User: A binder for this glutathione-dependent peroxiredoxin from a Gammaproteobacteria bacterium faces a chemical problem: the site mixes greasy side chains with polar groups, which are costly to bury without partners. I am starting from a 63-residue minibinder.

Target: MKIECEKTMPEGTFTIMTESGPDQISTDELFKNKTVVLVCVPGAYTPTCSVHHLPGYIESTEQFFSKGVNTIAFMAVNDIFVMNAWGNDQGAGDKVMMLADGNGEYVEKLGLEMDARNFGMGTRGQRFAIVIKNGIVKHIAVEEPGEFNVTKATSILESI

Starting binder: QELRPDFTEEEFFDVIFRFYVEKLDVKDEEKARKELRRFAPFLYRLYRRNGNKEEDVYEFLLL

A model of the two together, with the target as the first chain:
């Protein structure tokens, strides 16, 4: 069943990179008592993700935080080594948290998978952005195929 | 401008680059050109192998 406004985000875990190496973060740790903008991309290093999507959020960090967002997180169906390398290459730092949904389990719970086998990418997540307050969906934007507009940082800022 | 099966790789690149810059309102064209150059050979072969389907090319660019 597809996630939608006013629903609770499913329980799950993501892989993150810490100073001590790979570790897990639960949805409770991520969402409880926080306002989070969770962005999913079809993959780290893909053209639009790298040229526009992630940089746009990094550029807009102060605007999000001034509106009460505690965390901006990017997720993708990639392993944590790839997600970490991509975040470092882009200068995500403390501005954007990089989350690996390496087995596609969380995106499947959301009902937002995408078949990317035509490009040799297997099953991935669709491009989406969700504004979450204390684990509850307050705004959700999912791109139509071949579009890039509703998930941009500027578009999501207008929703909050 | 539409893609054509008889384009050279360079002609192909010029069209997809213009599409990319315009569609995404790219501000740093030098960075975008460098990044897009990395994908151009793959996309050129994809286009020619898959029956000249330009929608596959543009869908990939928007990943």
């Amino acid at each position: 069943m597809k996630i939608e406004c006013e629903k609770t985000m499913p329980e799950g875990t993501f892989t993150i990179m810490t100073e001590s190496g790979p570790d897990q973060i639960s949805t409770d740790e991520l969402f409880k008592n926080k306002t989070v903008v969770l962005v999913c991309v079809p993959g780290a290093y893909t053209p639009t993700c790298s040229v526009h999507h992630l940089p746009g959020y990094i550029e807009s960090t102060e605007q999000f935080f001034s509106k009460g967002v505690n965390t901006i997180a990017f997720m993708a169906v990639n392993d944590i080594f790839v997600m970490n390398a991509w975040g470092n290459d882009q200068g995500a730092g403390d501005k954007v948290m990089m989350l690996a949904d390496g087995n596609g389990e969380y995106v499947e719970k959301l009902g937002l998978e995408m078949d990317a086998r035509n490009f040799g990418m297997g099953t991935r997540g669709q491009r989406f952005a969700i504004v979450i307050k204390n684990g509850i969906v307050k705004h959700i934007a999912v791109e139509e195929p071949g579009e890039f507009n509703v998930t941009k940082a500027t578009s999501i800022l207008e929703s909050i | 401008q539409e893609l054509r099966p008889d384009f050279t790789e360079e002609e192909f690149f010029d069209v997809i680059f213009r599409f990319y810059v315009e569609k995404l309102d790219v501000k740093d064209e030098e960075k975008a050109r460098k990044e897009l150059r990395r994908f151009a050979p793959f996309l050129y072969r994809l286009y020619r192998r898959n029956g000249n389907k330009e929608e596959d090319v543009y869908e990939f660019l928007l990943l």

Model: All structures and outcomes here are computed, and none has experimental support. Swapped residues always belong to the binder, and the partners they touch belong to the target.

User: I can only afford variants that improve binding. Does D25E+L61K+L63F qualify? Asp25 grazes target His52, and Leu61's backbone hydrogen-bonds to Thr48. The terminal Leu63 sits among Pro42, Thr46, Phe119 and Met121, its backbone bonding to Thr46, Thr48, Cys49 and Arg127.

Model: It doesn't; predicted binding falls sharply. No reliable bound arrangement emerges, so contacts cannot identify the culprit. The starting design remains the running best.

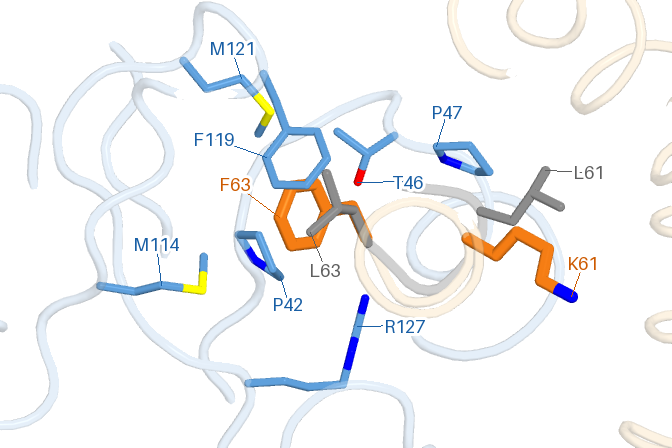
L63F and L61K near target Pro42, Thr46, Pro47 and Phe119, with old side chains gray, new ones orange and target residues blue. These views use one predicted model apiece and draw its polar contacts as dashes; some don't hold up in repeat predictions, and the text doesn't count them.

User: Is V26T+F39L+L63Y an improvement? Val26 only brushes target His52, Phe39 rests on Pro47, and Leu63 occupies the pocket just described.

Model: Yes, a large predicted improvement, and the new running best. Thr26 hydrogen-bonds to His52, Leu39 still meets Pro47, and Tyr63 extends to Met114, though its backbone bond to Thr48 goes. Binder Tyr20 gains a bond to Thr48, and binder Lys31 one to Ser50's backbone. A fuller pocket and a polar partner for His52 plausibly both help.

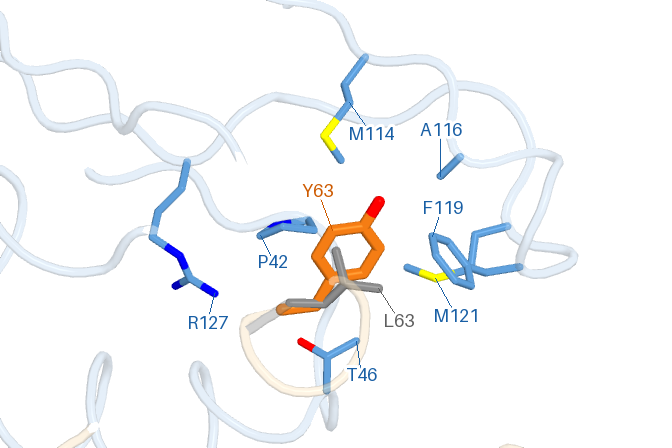
L63Y among target Pro42, Thr46, Met114, Phe119 and Met121.

User: After L39H+L62M, does the binder hold on more or less avidly? Leu39 touches target Pro47; Leu62 lies against Gly146, with a backbone bond to Arg127.

Model: More avidly, the prediction says, so both swaps carry forward. Met62 keeps the same partners, while His39 stays on Pro47 and adds a hydrogen bond to Tyr45's backbone. Satisfying that backbone group may explain the gain, though neither swap is tested alone.

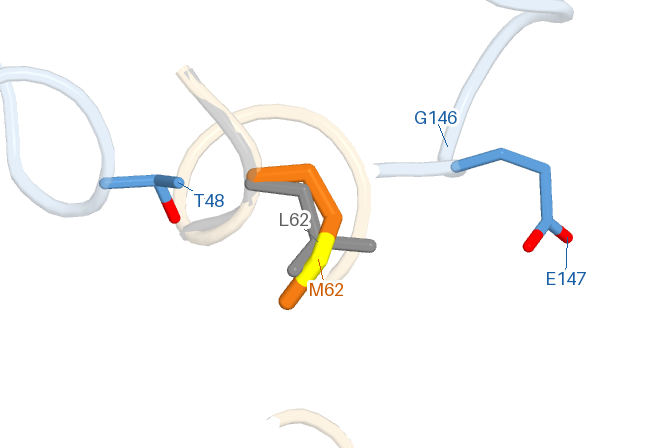
L62M beside target Thr48, Gly146 and Glu147.

User: Does it attach better after E35N+L46I+E59D? Glu35 lies across target Ser50 and Val51, while Leu46 and Glu59 both touch Phe119.

Model: No, it is predicted to attach far less well. Asn35 keeps only Val51, Ile46 and Asp59 largely withdraw from Phe119, and binder His39 loses its Tyr45 bond. Shorter or differently branched side chains probably leave the target's aromatic ring poorly covered.

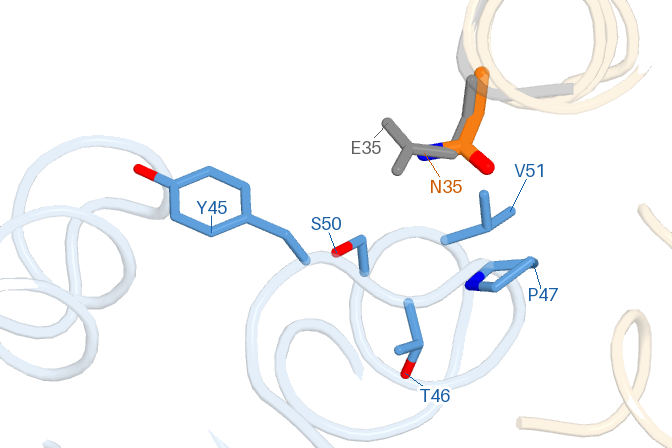
E35N near target Pro47, Ser50 and Val51.

User: Would E35V+E59L make the binder better? These are the same glutamates, on target Ser50 and Val51 and on Phe119 respectively.

Model: Probably not; predicted binding looks unchanged, and the running best stands. Val35 trades Ser50 for Pro47, and Leu59 touches Phe119 and Pro145. Neither negative charge seems essential, but the extra greasiness brings no net gain.

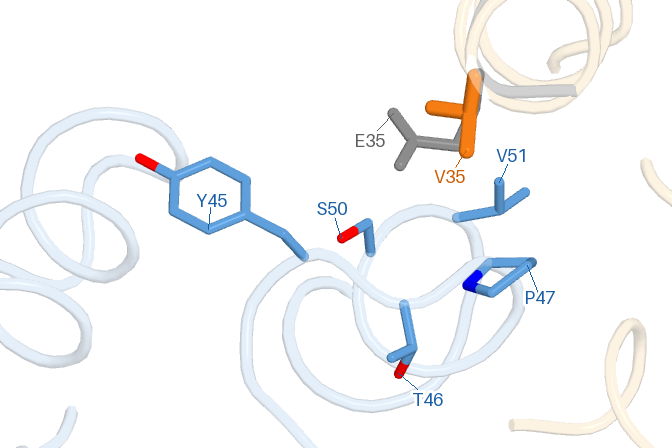
E35V beside target Pro47, Ser50 and Val51.

User: Does E35V+D56N earn a place in my budget? Glu35 again starts on target Ser50 and Val51; Asp56 hydrogen-bonds to Asn118 and touches Phe119.

Model: It doesn't; predicted binding is flat, so neither swap is kept. Val35 again meets Pro47 and Val51. Asn56 retains Phe119 but drops the Asn118 bond, while binder Lys31 gains one to Gln90. The lost bond may be minor, or offset by the new contacts.

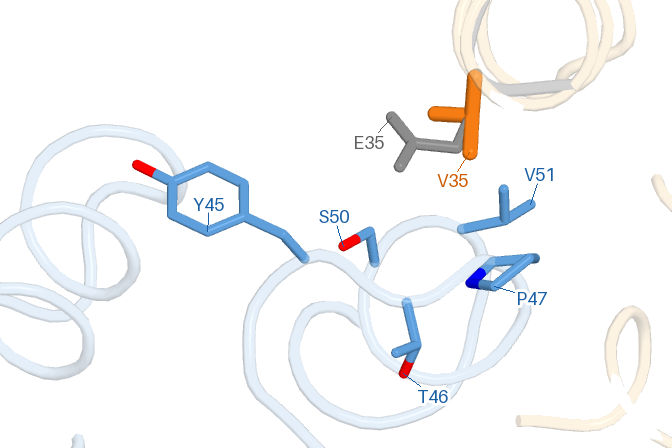
E35V with target Tyr45, Thr46, Pro47, Ser50 and Val51.

User: Does F60L+Y63G represent an improvement? Phe60 spans target Pro47, Phe119 and Met121, and Tyr63 fills the neighboring pocket as far as Met114.

Model: No, a large predicted regression, with no dependable placement on the target. Glycine leaves nothing to fill the pocket and loosens the chain end, while leucine offers less surface than phenylalanine. Together they probably remove a central anchor.

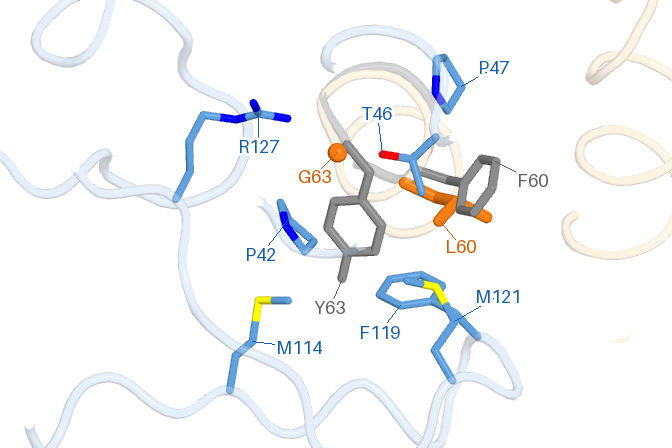
Y63G and F60L near target Pro42, Pro47, Met114, Phe119 and Met121.

User: Is binding more or less avid after E59D+L61T+M62Q? Glu59 touches target Phe119, Leu61's backbone bonds to Thr48, and Met62 covers Gly146 while its backbone bonds to Arg127.

Model: Much less avid, by prediction, and the complex cannot be modelled with confidence. Aspartate and threonine favor helices less than the residues they replace, so they might unsettle the stretch that presents those backbone groups.

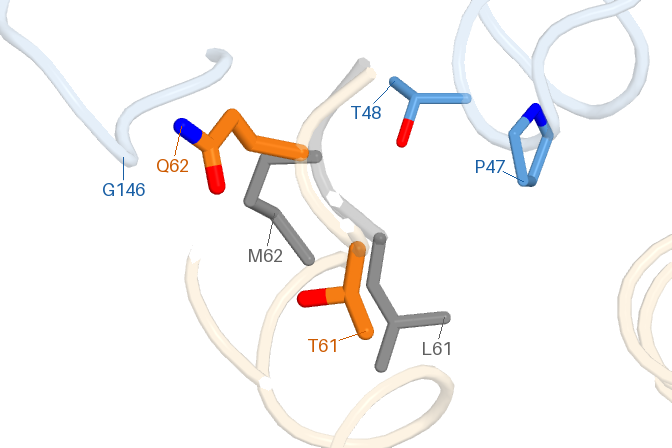
M62Q and L61T near target Pro47, Thr48 and Gly146.

User: Does L24S+K31F+H39D attach better than the running best? Leu24 nestles against target His52 and Phe148, Lys31 bonds to Ser50's backbone, and His39 bonds to Tyr45's backbone while touching Pro47.

Model: No, predicted attachment is much weaker. Ser24 hydrogen-bonds to His52 but abandons Phe148, Phe31 swaps its bond for contact with Val51, and Asp39 scarcely reaches Pro47. Binder Arg38 takes over the Tyr45 bond, yet the new bonds apparently cannot make up for the lost packing.

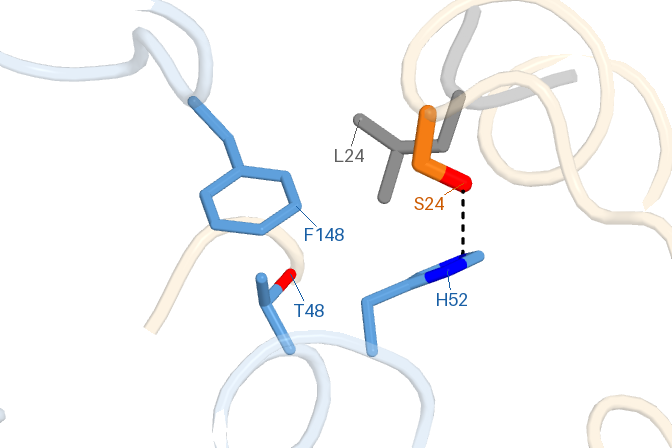
L24S beside target Thr48, His52 and Phe148.

User: Would L36R+N50D make a better binder? Leu36 only skims target Pro47, and the binder's Asn50 only skims Asn118.

Model: Probably not; it looks far worse in the prediction. Arg36 now presses against Pro47, and Asp50 has no lasting partner. Despite new bonds elsewhere, binder Tyr20 loses Thr48 and Val51, and binder Thr26 loses its His52 bond. The long, charged arginine may be shifting this side of the interface.

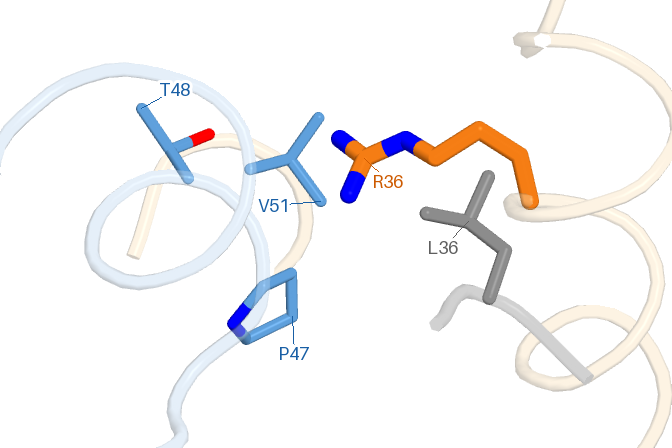
L36R near target Pro47, Thr48 and Val51.

User: Does L24K+E59H qualify for my budget? Leu24 contacts target His52 and Phe148, and Glu59 contacts Phe119.

Model: It doesn't; predicted binding drops steeply. Both replacements keep the same partners, so contacts don't explain it. One possibility is that lysine's charge is poorly tolerated where leucine sat against the target's rings.

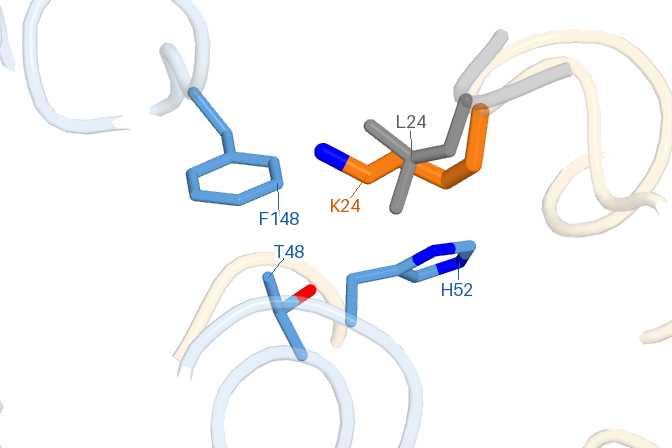
L24K beside target Thr48, His52 and Phe148.

User: Is F42M+F60L an improvement? The binder's Phe42 touches target Phe119, and Phe60 touches Pro47, Phe119 and Met121.

Model: No, a plain predicted regression. Met42 makes no persistent contact, Leu60 keeps only Phe119, and binder His39 loses its Tyr45 bond. The broad rings probably cover this nonpolar patch better. F60L survives here in a bound complex, hinting that Y63G contributed to the larger loss earlier.

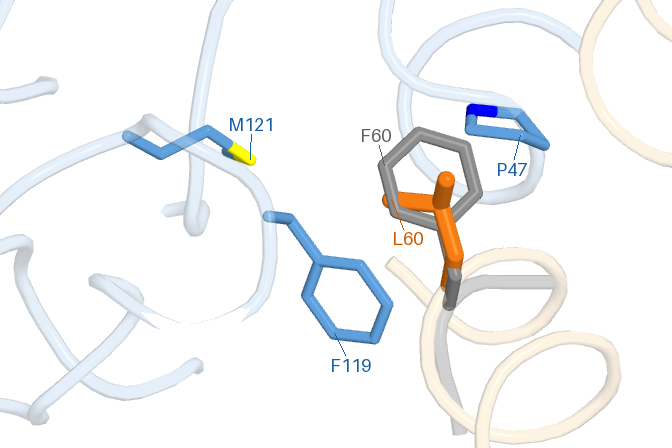
F60L near target Pro47, Phe119 and Met121.

User: After L24Q+T26H+M62T, is the grip more or less avid? Leu24 meets target His52 and Phe148, Thr26 hydrogen-bonds to His52, and Met62 contacts Gly146 and, through its backbone, Arg127.

Model: Far less avid, as modelled. His26 keeps the bond and adds Val51, and Thr62 retains its partners, but Gln24 loses Phe148. Binder Tyr20 also shifts from Thr48 and His52 toward Pro47. Like serine and lysine, glutamine may be too polar for position 24.

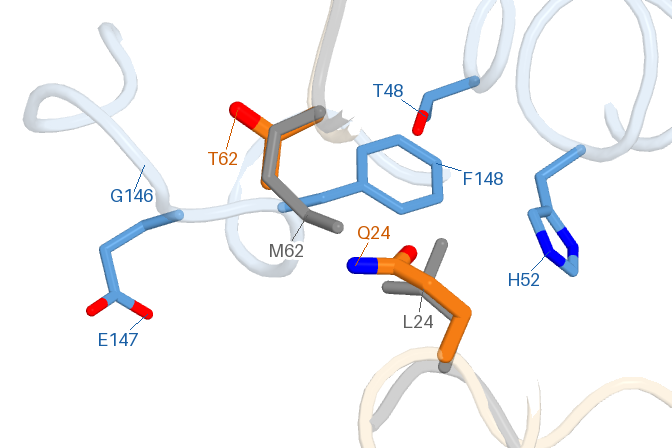
M62T and L24Q near target Thr48, His52, Gly146 and Phe148.

User: Does the binder attach better with Y20S+L24A+L36N? Tyr20 hydrogen-bonds to target Thr48 and lies over Val51 and His52. Leu24 touches His52 and Phe148, and Leu36 grazes Pro47.

Model: No, it is expected to attach much less well. Ser20 hardly reaches His52, Asn36 loses touch with the target, and Ala24 keeps its partners with a much smaller side chain. Removing so much bulk probably leaves gaps around the target's helix.

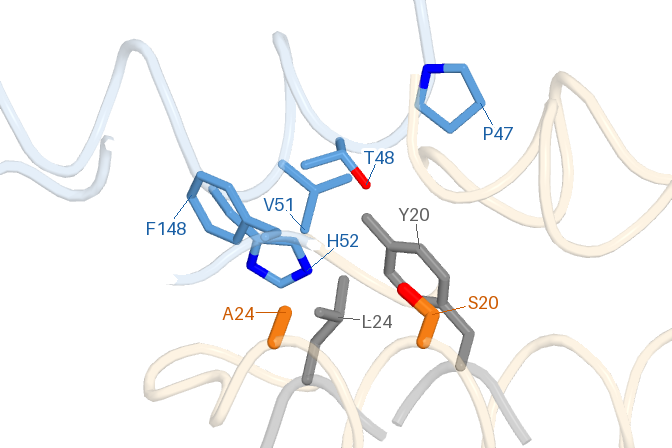
L24A and Y20S near target Thr48, Val51, His52 and Phe148.

User: Would Y20N+H39W make it better? Tyr20 starts on target Thr48, Val51 and His52, and His39 on Pro47 and Tyr45's backbone.

Model: Probably not; predicted binding is far worse. Trp39 preserves both of histidine's interactions, whereas Asn20 has no stable contact. That points toward the missing ring at position 20, although tryptophan's bulk could also cost something.

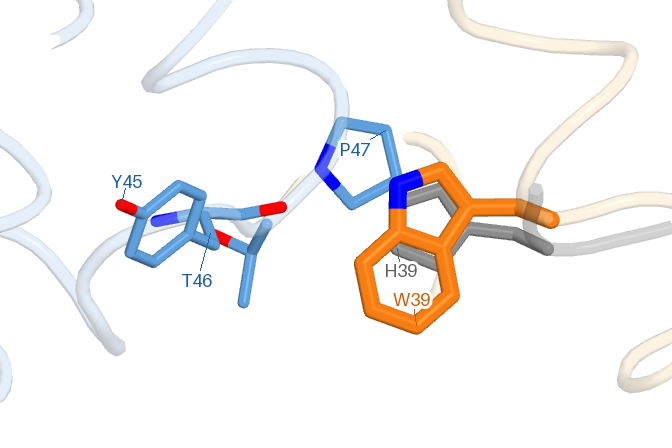
H39W beside target Tyr45, Thr46 and Pro47.

User: Is Y20F+L46R worth my budget? Tyr20's partners are again target Thr48, Val51 and His52, and the binder's Leu46 leans on Phe119.

Model: It is; predicted binding goes up, making this the running best. Phe20 gives up the hydrogen bond but contacts Pro47, Thr48, Val51 and His52, suggesting the ring matters more than the hydroxyl. Arg46 keeps Phe119 and hydrogen-bonds to Asn118's side chain and backbone. Its long stem and polar tip seem suited to that mixed surface, though the credit cannot be divided between the swaps.

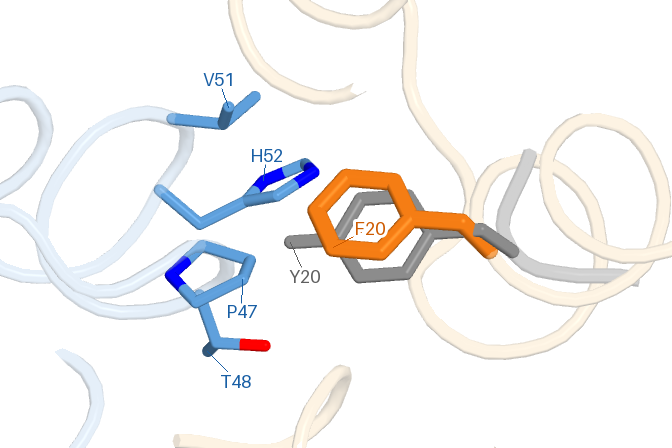
Y20F among target Pro47, Thr48, Val51 and His52.

User: Does K23Y+M62A+Y63D improve binding? Lys23 forms a salt bridge with target Glu147, Met62 touches Gly146 and Glu147 with a backbone bond to Arg127, and Tyr63 fills its pocket.

Model: No, it is a large predicted regression, without a trustworthy bound structure. The swaps remove the salt bridge's positive partner, trim position 62 and offer a charge to a mostly nonpolar pocket. Any of these could be responsible.

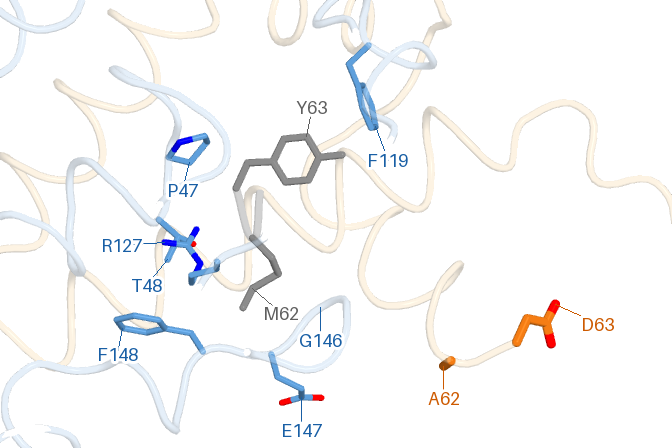
Y63D and M62A, with the variant laid onto the earlier design's pose, near target Phe119, Arg127, Gly146 and Glu147.

User: Which design is best overall, and what does this target want?

Model: The best carries Y20F+V26T+F39H+L46R+L62M+L63Y. It is predicted to bind far better than the start, with a confidently modelled interface.

Final binder: QELRPDFTEEEFFDVIFRFFVEKLDTKDEEKARKELRRHAPFLYRRYRRNGNKEEDVYEFLMY

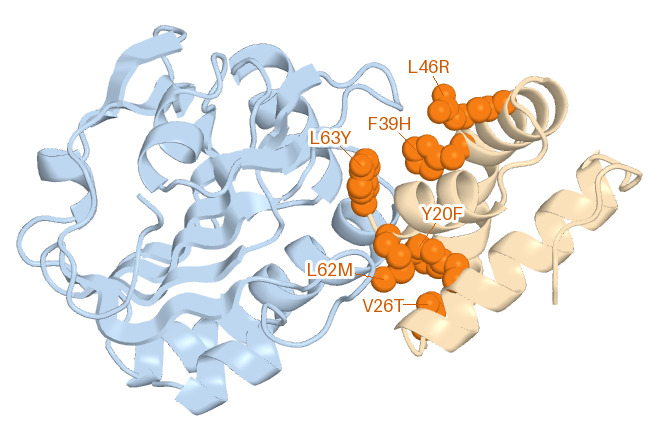
The whole final complex, with the target pale blue, the binder pale orange and side chains that differ from the start as orange spheres.

Since swaps always come in groups, single-position preferences are inferences. The predictions favor a binder whose chain end bonds through its backbone to target Thr46, Thr48, Cys49 and Arg127, with tyrosine at 63 filling the pocket of Pro42, Met114, Phe119 and Met121. They also favor phenylalanine at 60 between Pro47 and Phe119, an aromatic ring at 20 over Val51 and His52, and leucine at 24 against Phe148.

Around that core, they favor polar side chains with definite target partners: Thr26 for His52, His39 for Tyr45's backbone, Arg46 for Asn118 and Lys23 for Glu147. Binder positions 35, 56 and 59 tolerate some swaps without benefit. The predictions argue against small polar residues at 20, polar or tiny ones at 24, glycine or aspartate at 63, and shortening the side chains that cover target Phe119.